# Nanobody substitutions against a DUF374 domain-containing protein

The target is a DUF374 domain-containing protein from Candidatus Tectomicrobia.

Target sequence: MKRLSVRVAIRLAAWLLQVLFWTLRPVYIQEPVLRHLLDRQLPFIAAFWHGRLLYPLRLMQIYRQSRVTVLVSRSRDGEWISRIAQRFGVLPTRGSSHRGGGQGLLEMVRRVQEGYIACVTPDGPRGPRYQVQPGVVTLAQKTGAAIVPITYNAKWRKVMRSWDGFVLPLPFSRVVVIYGEPVCVPAQVTADRFRAAQQELEQRLQHMTDLADRFF

Starting nanobody, numbered sequentially along the chain: QVQLQESGGGLVQAGGSLRLSCAASGNISSFNIIGWYRQAPGKERELVASIYGGGGTNYADSVKGRFTISRDNAKNTVYLQMNSLKPEDTAVYYCAALRVSGGTVVVSLAGYYEYWGQGTQVTVSS

Predicted structure:
């Protein structure tokens, strides 16, 4: 049951976030990879750490992408994230995929097949921080979509004490956004190659995030 | 207006060491990225190592553990220490730098860098 005060809080939060986004000044590292995919309207999976998910929301506005979906848990925090994301034009796909084969993952496969860009936080919803869980690799395998690693940091920021180390940029900060080389997963893959892709994505995201943290 | 000057190249036996220097005419702290690239005959230019303004370093897999990039702010110079050199490391080595001052900037490993040095030859004999 929704209360009027909750609706007002979500609207206010979305508005404050939009104002924050307008003040931020991005720098893109290796952006042509992403722009190439967007220009050719190729489906892909945007993968970023749970603690680095805020600025990717702004990126979808900048690239004017309206067919974007995100897997969101059915927790209270997931409900808040889902409702804020909807105000930014992102379609939440609900349900947890705690084993990579759950109903949320199947729905994400369908959305990607319909042409949606899938946004996945490979270390979420419960971490551990900066460890890639297999669900994102399964999604790539089942859809044929490339996984594009993305991370960011801000020169001026607040890092929350949460399990994910959520990064909140301060107003007017410069922001560095790093895009990694895509990871592709064949439809037919051995367990060893599946794990190799998982480890490659993890190492790439970890390294990119370290670089973002040391950019300024 | 910024000029980059490489030095320290030369001929060395396999297993040996060289230290390349990249002296900048401007303040190196104004660059967000300074990197070393190399190009062997008949091959594409490739990133060797880069250093960010905040101290982050990135290395090509082929040189990890053998090469170290560093900077000396007092001398306005970036260094590439190359140890355990192999014949495969033979190439012309270039210093490149990028200042991020505003707008959208795209940086690739193949380099849309604002400033490039003239290159220094490194030759590793077997």
């Amino acid at each position: 049951m929704k209360r009027l005060s909750v609706r007002v809080a979500i609207r206010l939060a979305a508005w404050l976030l939009q104002v924050l986004f307008w003040t931020l000044r991005p720098v893109y590292i290796q952006e042509p990879v992403l722009r190439h995919l967007l220009d050719r309207q190729l489906p892909f999976i945007a993968a970023f750490w749970h603690g680095r998910l805020l600025y990717p929301l702004r990126l979808m506005q900048i690239y004017r992408q309206s067919r974007v979906t995100v897997l969101v848990s059915r927790s209270r925090d997931g409900e808040w994230i889902s409702r804020i994301a909807q105000r930014f034009g992102v379609l939440p796909t609900r349900g947890s995929s705690h084993r990579g084969g759950g109903q949320g993952l199947l729905e994400m496969v369908r959305r990607v097949q319909e042409g949606y860009i899938a946004c996945v936080t490979p270390d979420g919803p419960r971490g551990p921080r900066y460890q890639v869980q297999p669900g994102v690799v399964t999604l790539a395998q089942k859809t044929g979509a490339a996984i594009v690693p993305i991370t960011y940091n801000a020169k001026w920021r607040k890092v929350m004490r949460s399990w994910d180390g959520f990064v909140l940029p301060l107003p007017f900060s410069r922001v560095v956004v790093i895009y990694g080389e895509p990871v592709c997963v064949p439809a037919q893959v051995t367990a060893d190659r599946f794990r190799a892709a998982q480890q490659e994505l993890e190492q790439r995201l970890q390294h990119m995030t370290d670089l973002a943290d040391r950019f300024f | 207006q910024v000029q980059l000057q490489e030095s320290g190249g030369g001929l060395v036996q396999a297993g040996g060491s060289l230290r390349l220097s990249c002296a900048a005419s401007g303040n190196i702290s104004s660059f967000n990225i300074i990197g070393w690239y190399r190009q062997a005959p008949g091959k594409e230019r490739e990133l060797v190592a880069s250093i960010y303004g905040g101290g982050g370093t990135n290395y090509a897999d082929s040189v990890k553990g053998r090469f170290t990039i560093s900077r000396d702010n007092a001398k306005n110079t970036v260094y590439l220490q190359m140890n355990s050199l192999k014949p495969e490391d033979t190439a012309v080595y270039y210093c490149a730098a990028l200042r991020v001052s505003g707008g959208t900037v795209v940086v690739s490993l193949a380099g849309y860098y604002e400033y490039w040095g003239q290159g220094t030859q490194v030759t590793v004999s077997s």

All structures and binding effects described here come from computation, and none has been measured.

## G56R, V100I, T104A and V105T

With these four substitutions, the modelled interface deteriorates. In the starting binder, CDR2 Gly56 forms a backbone hydrogen bond with target Arg214. In CDR3, Val100 rests against target Val27 and Arg174, while Thr104 touches target Tyr28 and Val105 pairs with its backbone.

The candidate has no reliable placement, so its new contacts are unknown. An arginine near target Arg214 may be repelled, but any of the changes could contribute. The starting sequence remains the working design.

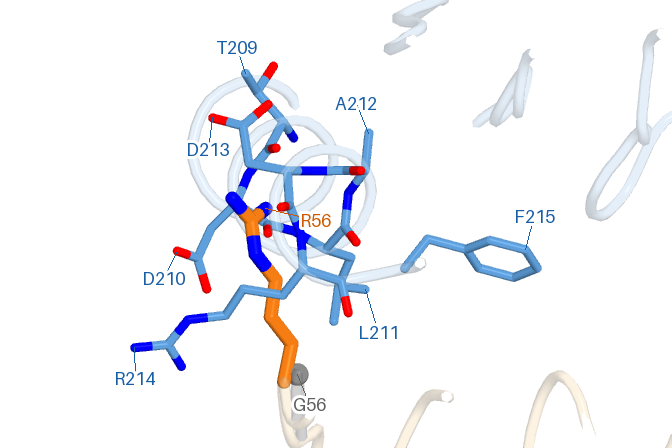
G56R near target Arg214 and Phe215, overlaid on the earlier pose, with the old side chain gray, the new one orange and the target blue. Throughout, dashed lines are the polar contacts of just the one model drawn; some don't hold up in repeat predictions, and the text doesn't count them.

## V106L

The modelled interface deteriorates with this single CDR3 substitution. Binder Val106 sits against Pro32 in a target helix, whereas the leucine version finds no dependable pose. Both side chains are hydrophobic, so shape is the likely issue: leucine reaches farther and branches one carbon later. Val106 stays.

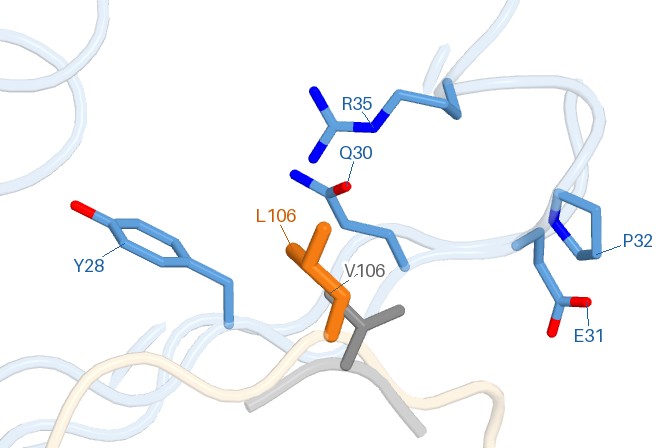
V106L beside target Glu31, Pro32 and Arg35.

## G54Q, G103Y and V105I

This combination makes the modelled interface deteriorate. Binder Gly54 ordinarily bonds to the backbones of target Arg214 and Phe215, Gly103 grazes target Pro26 and Arg174, and Val105 pairs with target Tyr28.

The candidate's position is uncertain. Glycine allows close approach and unusual backbone angles, so replacing two with large residues may distort the loops, although V105I could also matter. None is kept.

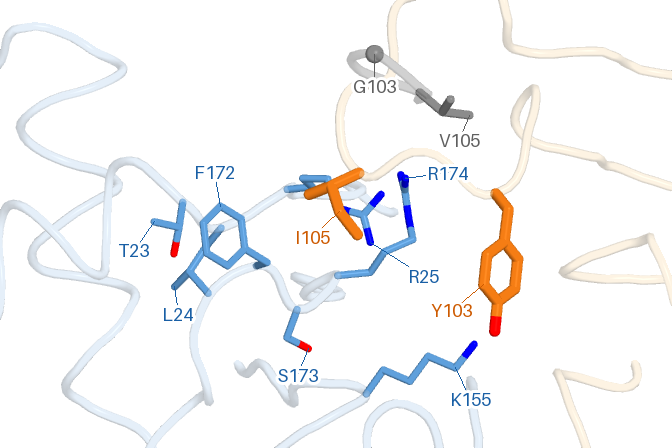
V105I and G103Y overlaid on the earlier pose, near target Leu24, Arg25 and Arg174.

## L109I

Here the modelled interface is essentially unchanged. Leu109 in the binder's CDR3 lies against target Gln30, while isoleucine makes no persistent contact. Losing that packing at little cost suggests that it contributes little. The working design keeps Leu109.

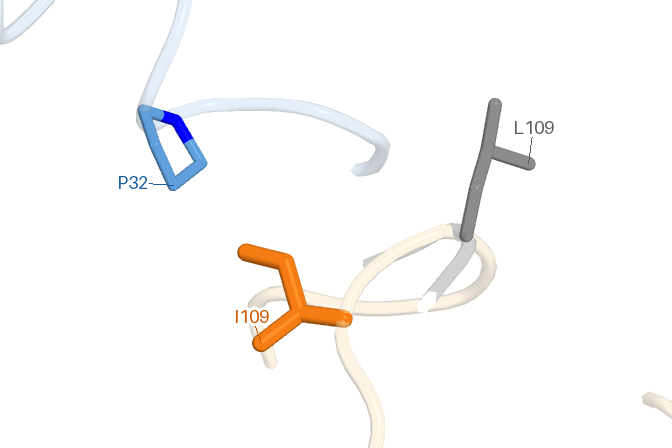
L109I near target Pro32, with the old binder overlaid on the new pose.

## N32Q, Y52L and N58Y

The modelled interface deteriorates when these are introduced together. Binder Asn32, in CDR1, touches target Phe215. In CDR2, Tyr52 covers target Leu211 and Phe215, and Asn58 hydrogen-bonds to target His207 while touching Leu211.

No trustworthy pose emerges. Removing the ring at 52 may reduce hydrophobic coverage, and tyrosine at 58 may be too long to preserve the hydrogen bond, but the effects cannot be separated. All three are dropped.

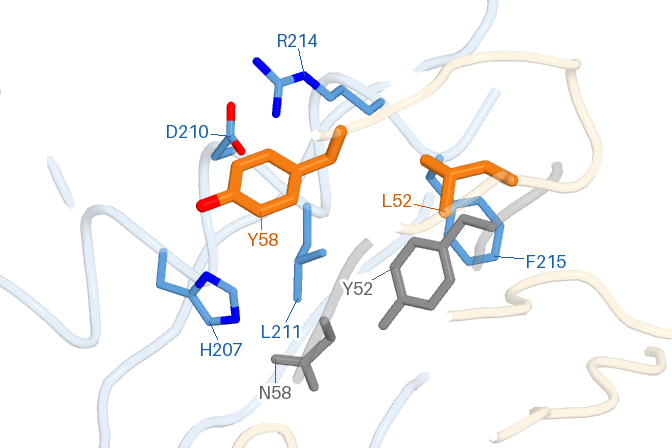
Y52L and N58Y with target His207, Leu211 and Phe215.

## T104S, V107L and L109Q

These CDR3 substitutions improve the modelled interface greatly. Binder position 104 trades packing against target Tyr28 for a serine hydrogen bond to target Glu31. Val107 touches target Ile29 and bonds to the Gln30 backbone; the longer Leu107 packs against both residues and still has a backbone hydrogen bond to Gln30. Gln109 gives up the contact that Leu109 makes with Gln30.

New backbone hydrogen bonds also appear, from binder Gly103 to target Tyr28 and from binder Val105 to target Gln30. CDR3 seems to pair more fully with the target strand, though no single substitution can take the credit. This candidate becomes the working design.

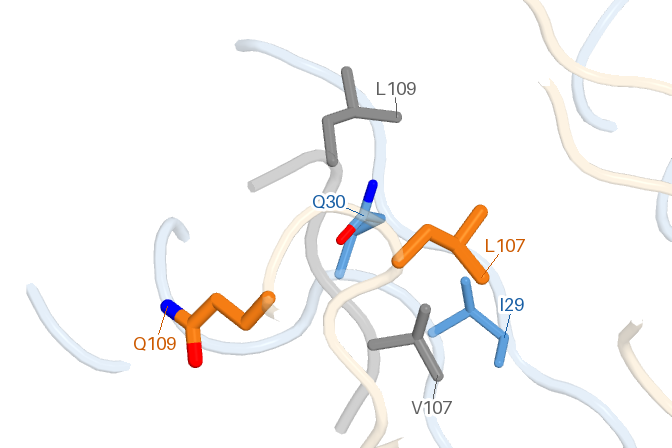
V107L and L109Q alongside target Ile29 and Gln30.

## G53L, G54S, G55N and S104E

A large deterioration of the modelled interface follows. In the working design, binder glycines 53 to 55 form backbone hydrogen bonds with target Arg214 and Phe215, and Ser104 bonds to target Glu31.

The candidate cannot be placed with confidence. Three added side chains may reshape the CDR2 turn, and glutamate at 104 would bring a negative charge toward the acidic Glu31. The set is discarded.

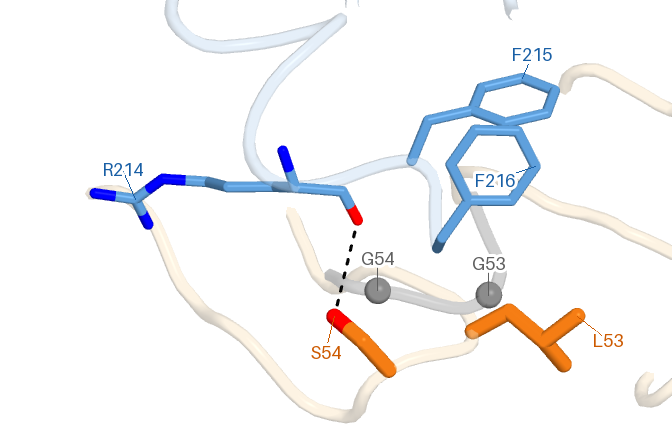
G54S and G53L near target Arg214, Phe215 and Phe216.

## N32K, G55R, G102D and V105T

The modelled interface deteriorates sharply. In the working design, binder Asn32 hydrogen-bonds to target Arg174 and touches Phe215, Gly55 bonds to the target Arg214 backbone, and Gly102 brushes target Pro26 and Val27. Binder Val105 pairs with target Tyr28 and Gln30 and packs against Ile29.

Without a settled pose, the cause is open. Lys32 and Arg55 each put positive charge near a target arginine, and threonine at 105 offers Ile29 a more polar partner. The working design stands.

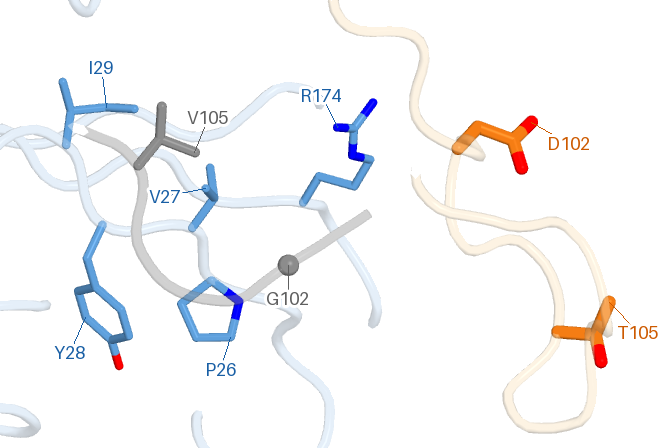
V105T and G102D overlaid on the earlier pose, by target Pro26, Val27, Tyr28 and Ile29.

## G56T, G103N and S104T

Together, these cause the modelled interface to deteriorate severely, leaving no credible pose. Binder Gly56 and Gly103 normally bond to the backbones of target Arg214 and Tyr28, respectively, and side chains there could disturb both contact regions at once. Threonine at 104 retains the hydroxyl that serine offers target Glu31, making it the mildest change chemically. None is carried forward.

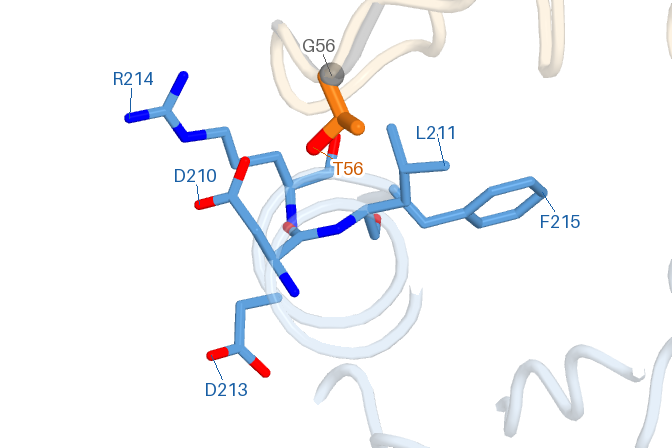
G56T overlaid on the earlier pose, near target Asp210, Leu211 and Arg214.

## Y52E, G54L, G55Q and G56E

With CDR2 altered in this way, the modelled interface deteriorates heavily. Binder Tyr52 otherwise lies against target Leu211 and Phe215, and the three glycines all bond to the target Arg214 backbone.

The new arrangement is unresolved. Glutamate is a poor match for the hydrophobic patch at 52, and any attraction to Arg214 may be outweighed by strain in the turn. The candidate is set aside.

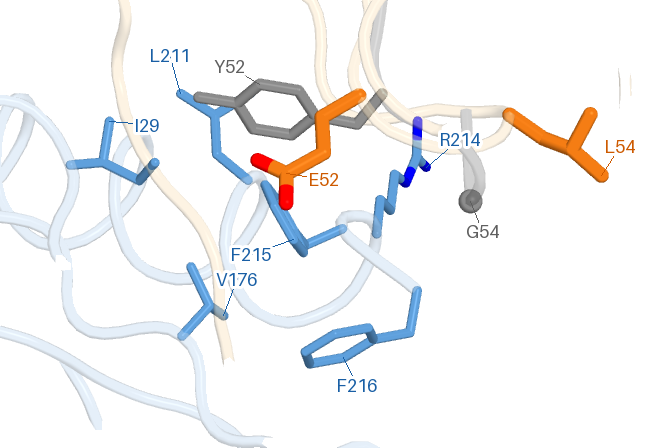
Y52E and G54L overlaid on the earlier pose, with target Leu211, Arg214 and Phe215.

## G53A, G102A, S104P and V105I

The outcome is a major deterioration of the modelled interface, with no well-defined pose. Beforehand, binder Gly53 bonds to the target Phe215 backbone, Gly102 skims target Pro26 and Val27, Ser104 bonds to target Glu31, and Val105 lies along target Tyr28 to Gln30.

Proline removes the hydroxyl at 104 and restricts the backbone between strand-pairing residues. That is a plausible cause, although the other substitutions may share responsibility. The working design is retained.

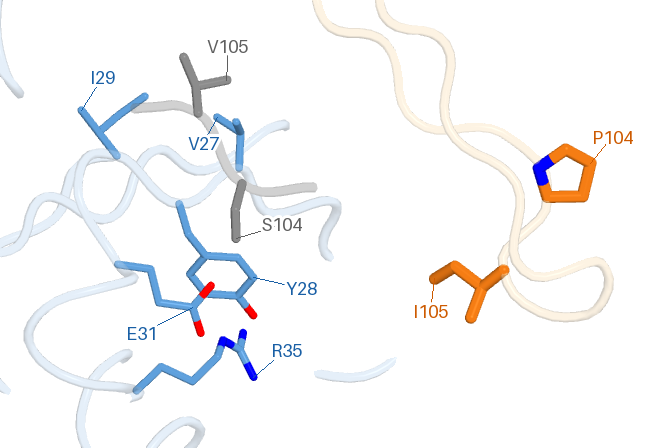
V105I and S104P overlaid on the earlier pose, beside target Tyr28, Ile29 and Glu31.

## L98A

The modelled interface holds about level. Neither leucine nor alanine at this position near the base of the binder's CDR3 touches the target consistently. The larger side chain thus appears unnecessary for the predicted interaction, but removing it brings no clear benefit. Leu98 stays.

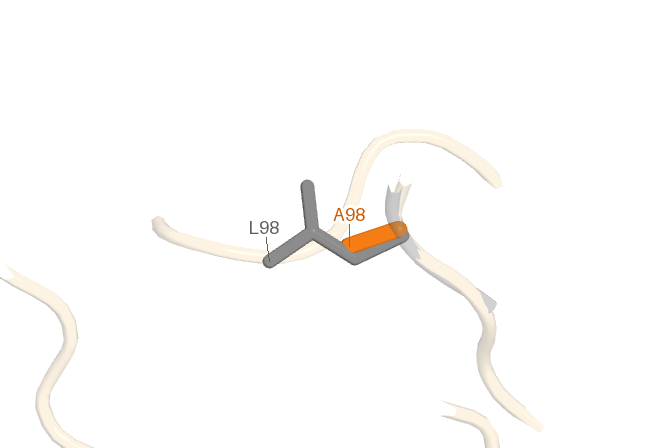
L98A, with no target residue close enough to be drawn.

## Y52F

On its own, this substitution improves the modelled interface. Binder Phe52 lies against target Leu211 and Phe215, just as tyrosine does, so the contacts alone do not explain the gain. Removing the hydroxyl may avoid burying a polar group on a hydrophobic patch, while preserving the ring that the unsuccessful leucine and glutamate candidates lack. Phe52 joins the working design.

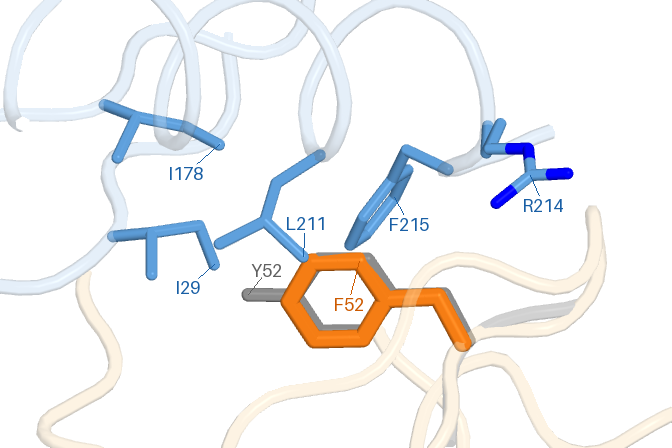
Y52F among target Ile29, Ile178, Leu211, Arg214 and Phe215.

## R99L, S104T and Y113L

For this CDR3 trio, the modelled interface deteriorates markedly, and the binder has no convincing placement. Binder Arg99 and Tyr113 have no lasting target contacts to lose, and threonine keeps the hydroxyl with which Ser104 reaches target Glu31. The contacts therefore offer little explanation; Arg99 or Tyr113 might instead support the loop's shape. These substitutions are not adopted.

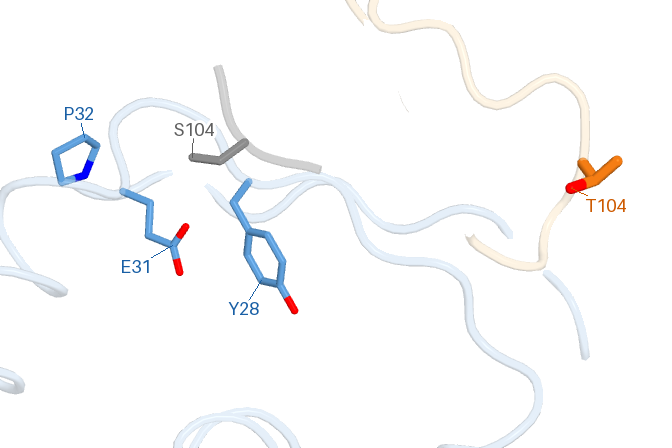
S104T overlaid on the earlier pose, next to target Tyr28, Glu31 and Pro32.

## G53R, S101T, S104T and E114Q

The modelled interface improves with this group. Binder Thr104 preserves the hydrogen bond to target Glu31 and adds packing against Glu31 and Pro32, plausibly through its extra methyl group. Binder Phe52 gains contact with target Arg214. Thr101 lightly touches target Arg174, where serine has no regular contact, and position 114 makes no stable contact before or after.

Binder Arg53 loses glycine's backbone bond to target Phe215 and sits near the like charge of target Lys155, so it may be tolerated rather than helpful. No substitution is isolated, but the result suggests that the earlier S104T candidates suffer from their accompanying changes. All four enter the working design.

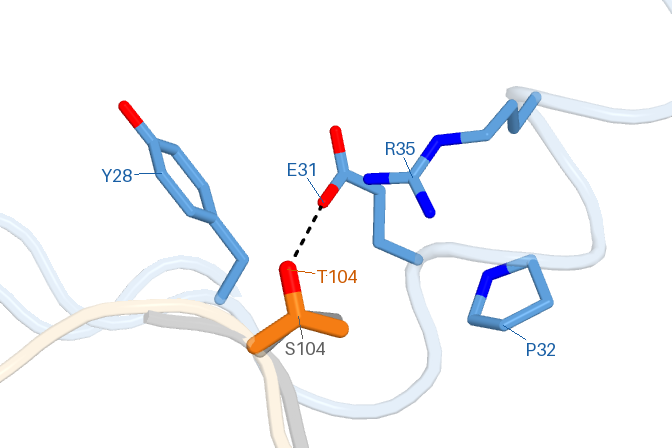
S104T with target Tyr28, Glu31, Pro32 and Arg35.

## The resulting design

The best design carries Y52F, G53R, S101T, V107L, L109Q and E114Q, with position 104 back at threonine. Its modelled interface is confidently placed and greatly improved over the start.

Final sequence: QVQLQESGGGLVQAGGSLRLSCAASGNISSFNIIGWYRQAPGKERELVASIFRGGGTNYADSVKGRFTISRDNAKNTVYLQMNSLKPEDTAVYYCAALRVTGGTVVLSQAGYYQYWGQGTQVTVSS

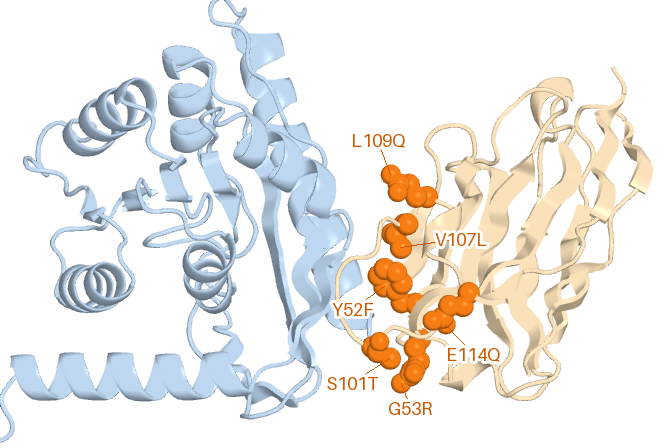
The final complex, with the target pale blue, the binder pale orange and side chains that differ from the start as orange spheres.

## What the predictions favor

The predictions favor backbone pairing in two regions, supported by hydrophobic packing. In CDR3, binder Gly103, Val105 and Leu107 bond along target Tyr28 to Gln30, with Val105 and Leu107 against Ile29 and Val100 against Val27. Position 104 suits a small hydroxyl-bearing side chain facing target Glu31, and position 106 prefers valine to leucine against target Pro32.

In the other region, binder glycines 54 to 56 bond to the target backbone at Arg214 and Phe215. Position 52 favors a nonpolar aromatic ring against target Leu211 and Phe215. Binder Asn32 and Ile33 also touch Phe215, and Asn58 supplies a hydrogen bond to target His207. Binder positions 98 and 109 appear less demanding.

The models argue against leucine at binder position 106. More tentatively, since the evidence comes from combined substitutions, they discourage replacing glycines 54 to 56, 102 or 103, changing Val105, losing the ring at 52, putting glutamate or proline at 104, and adding positive charge beside target Arg174 or Arg214.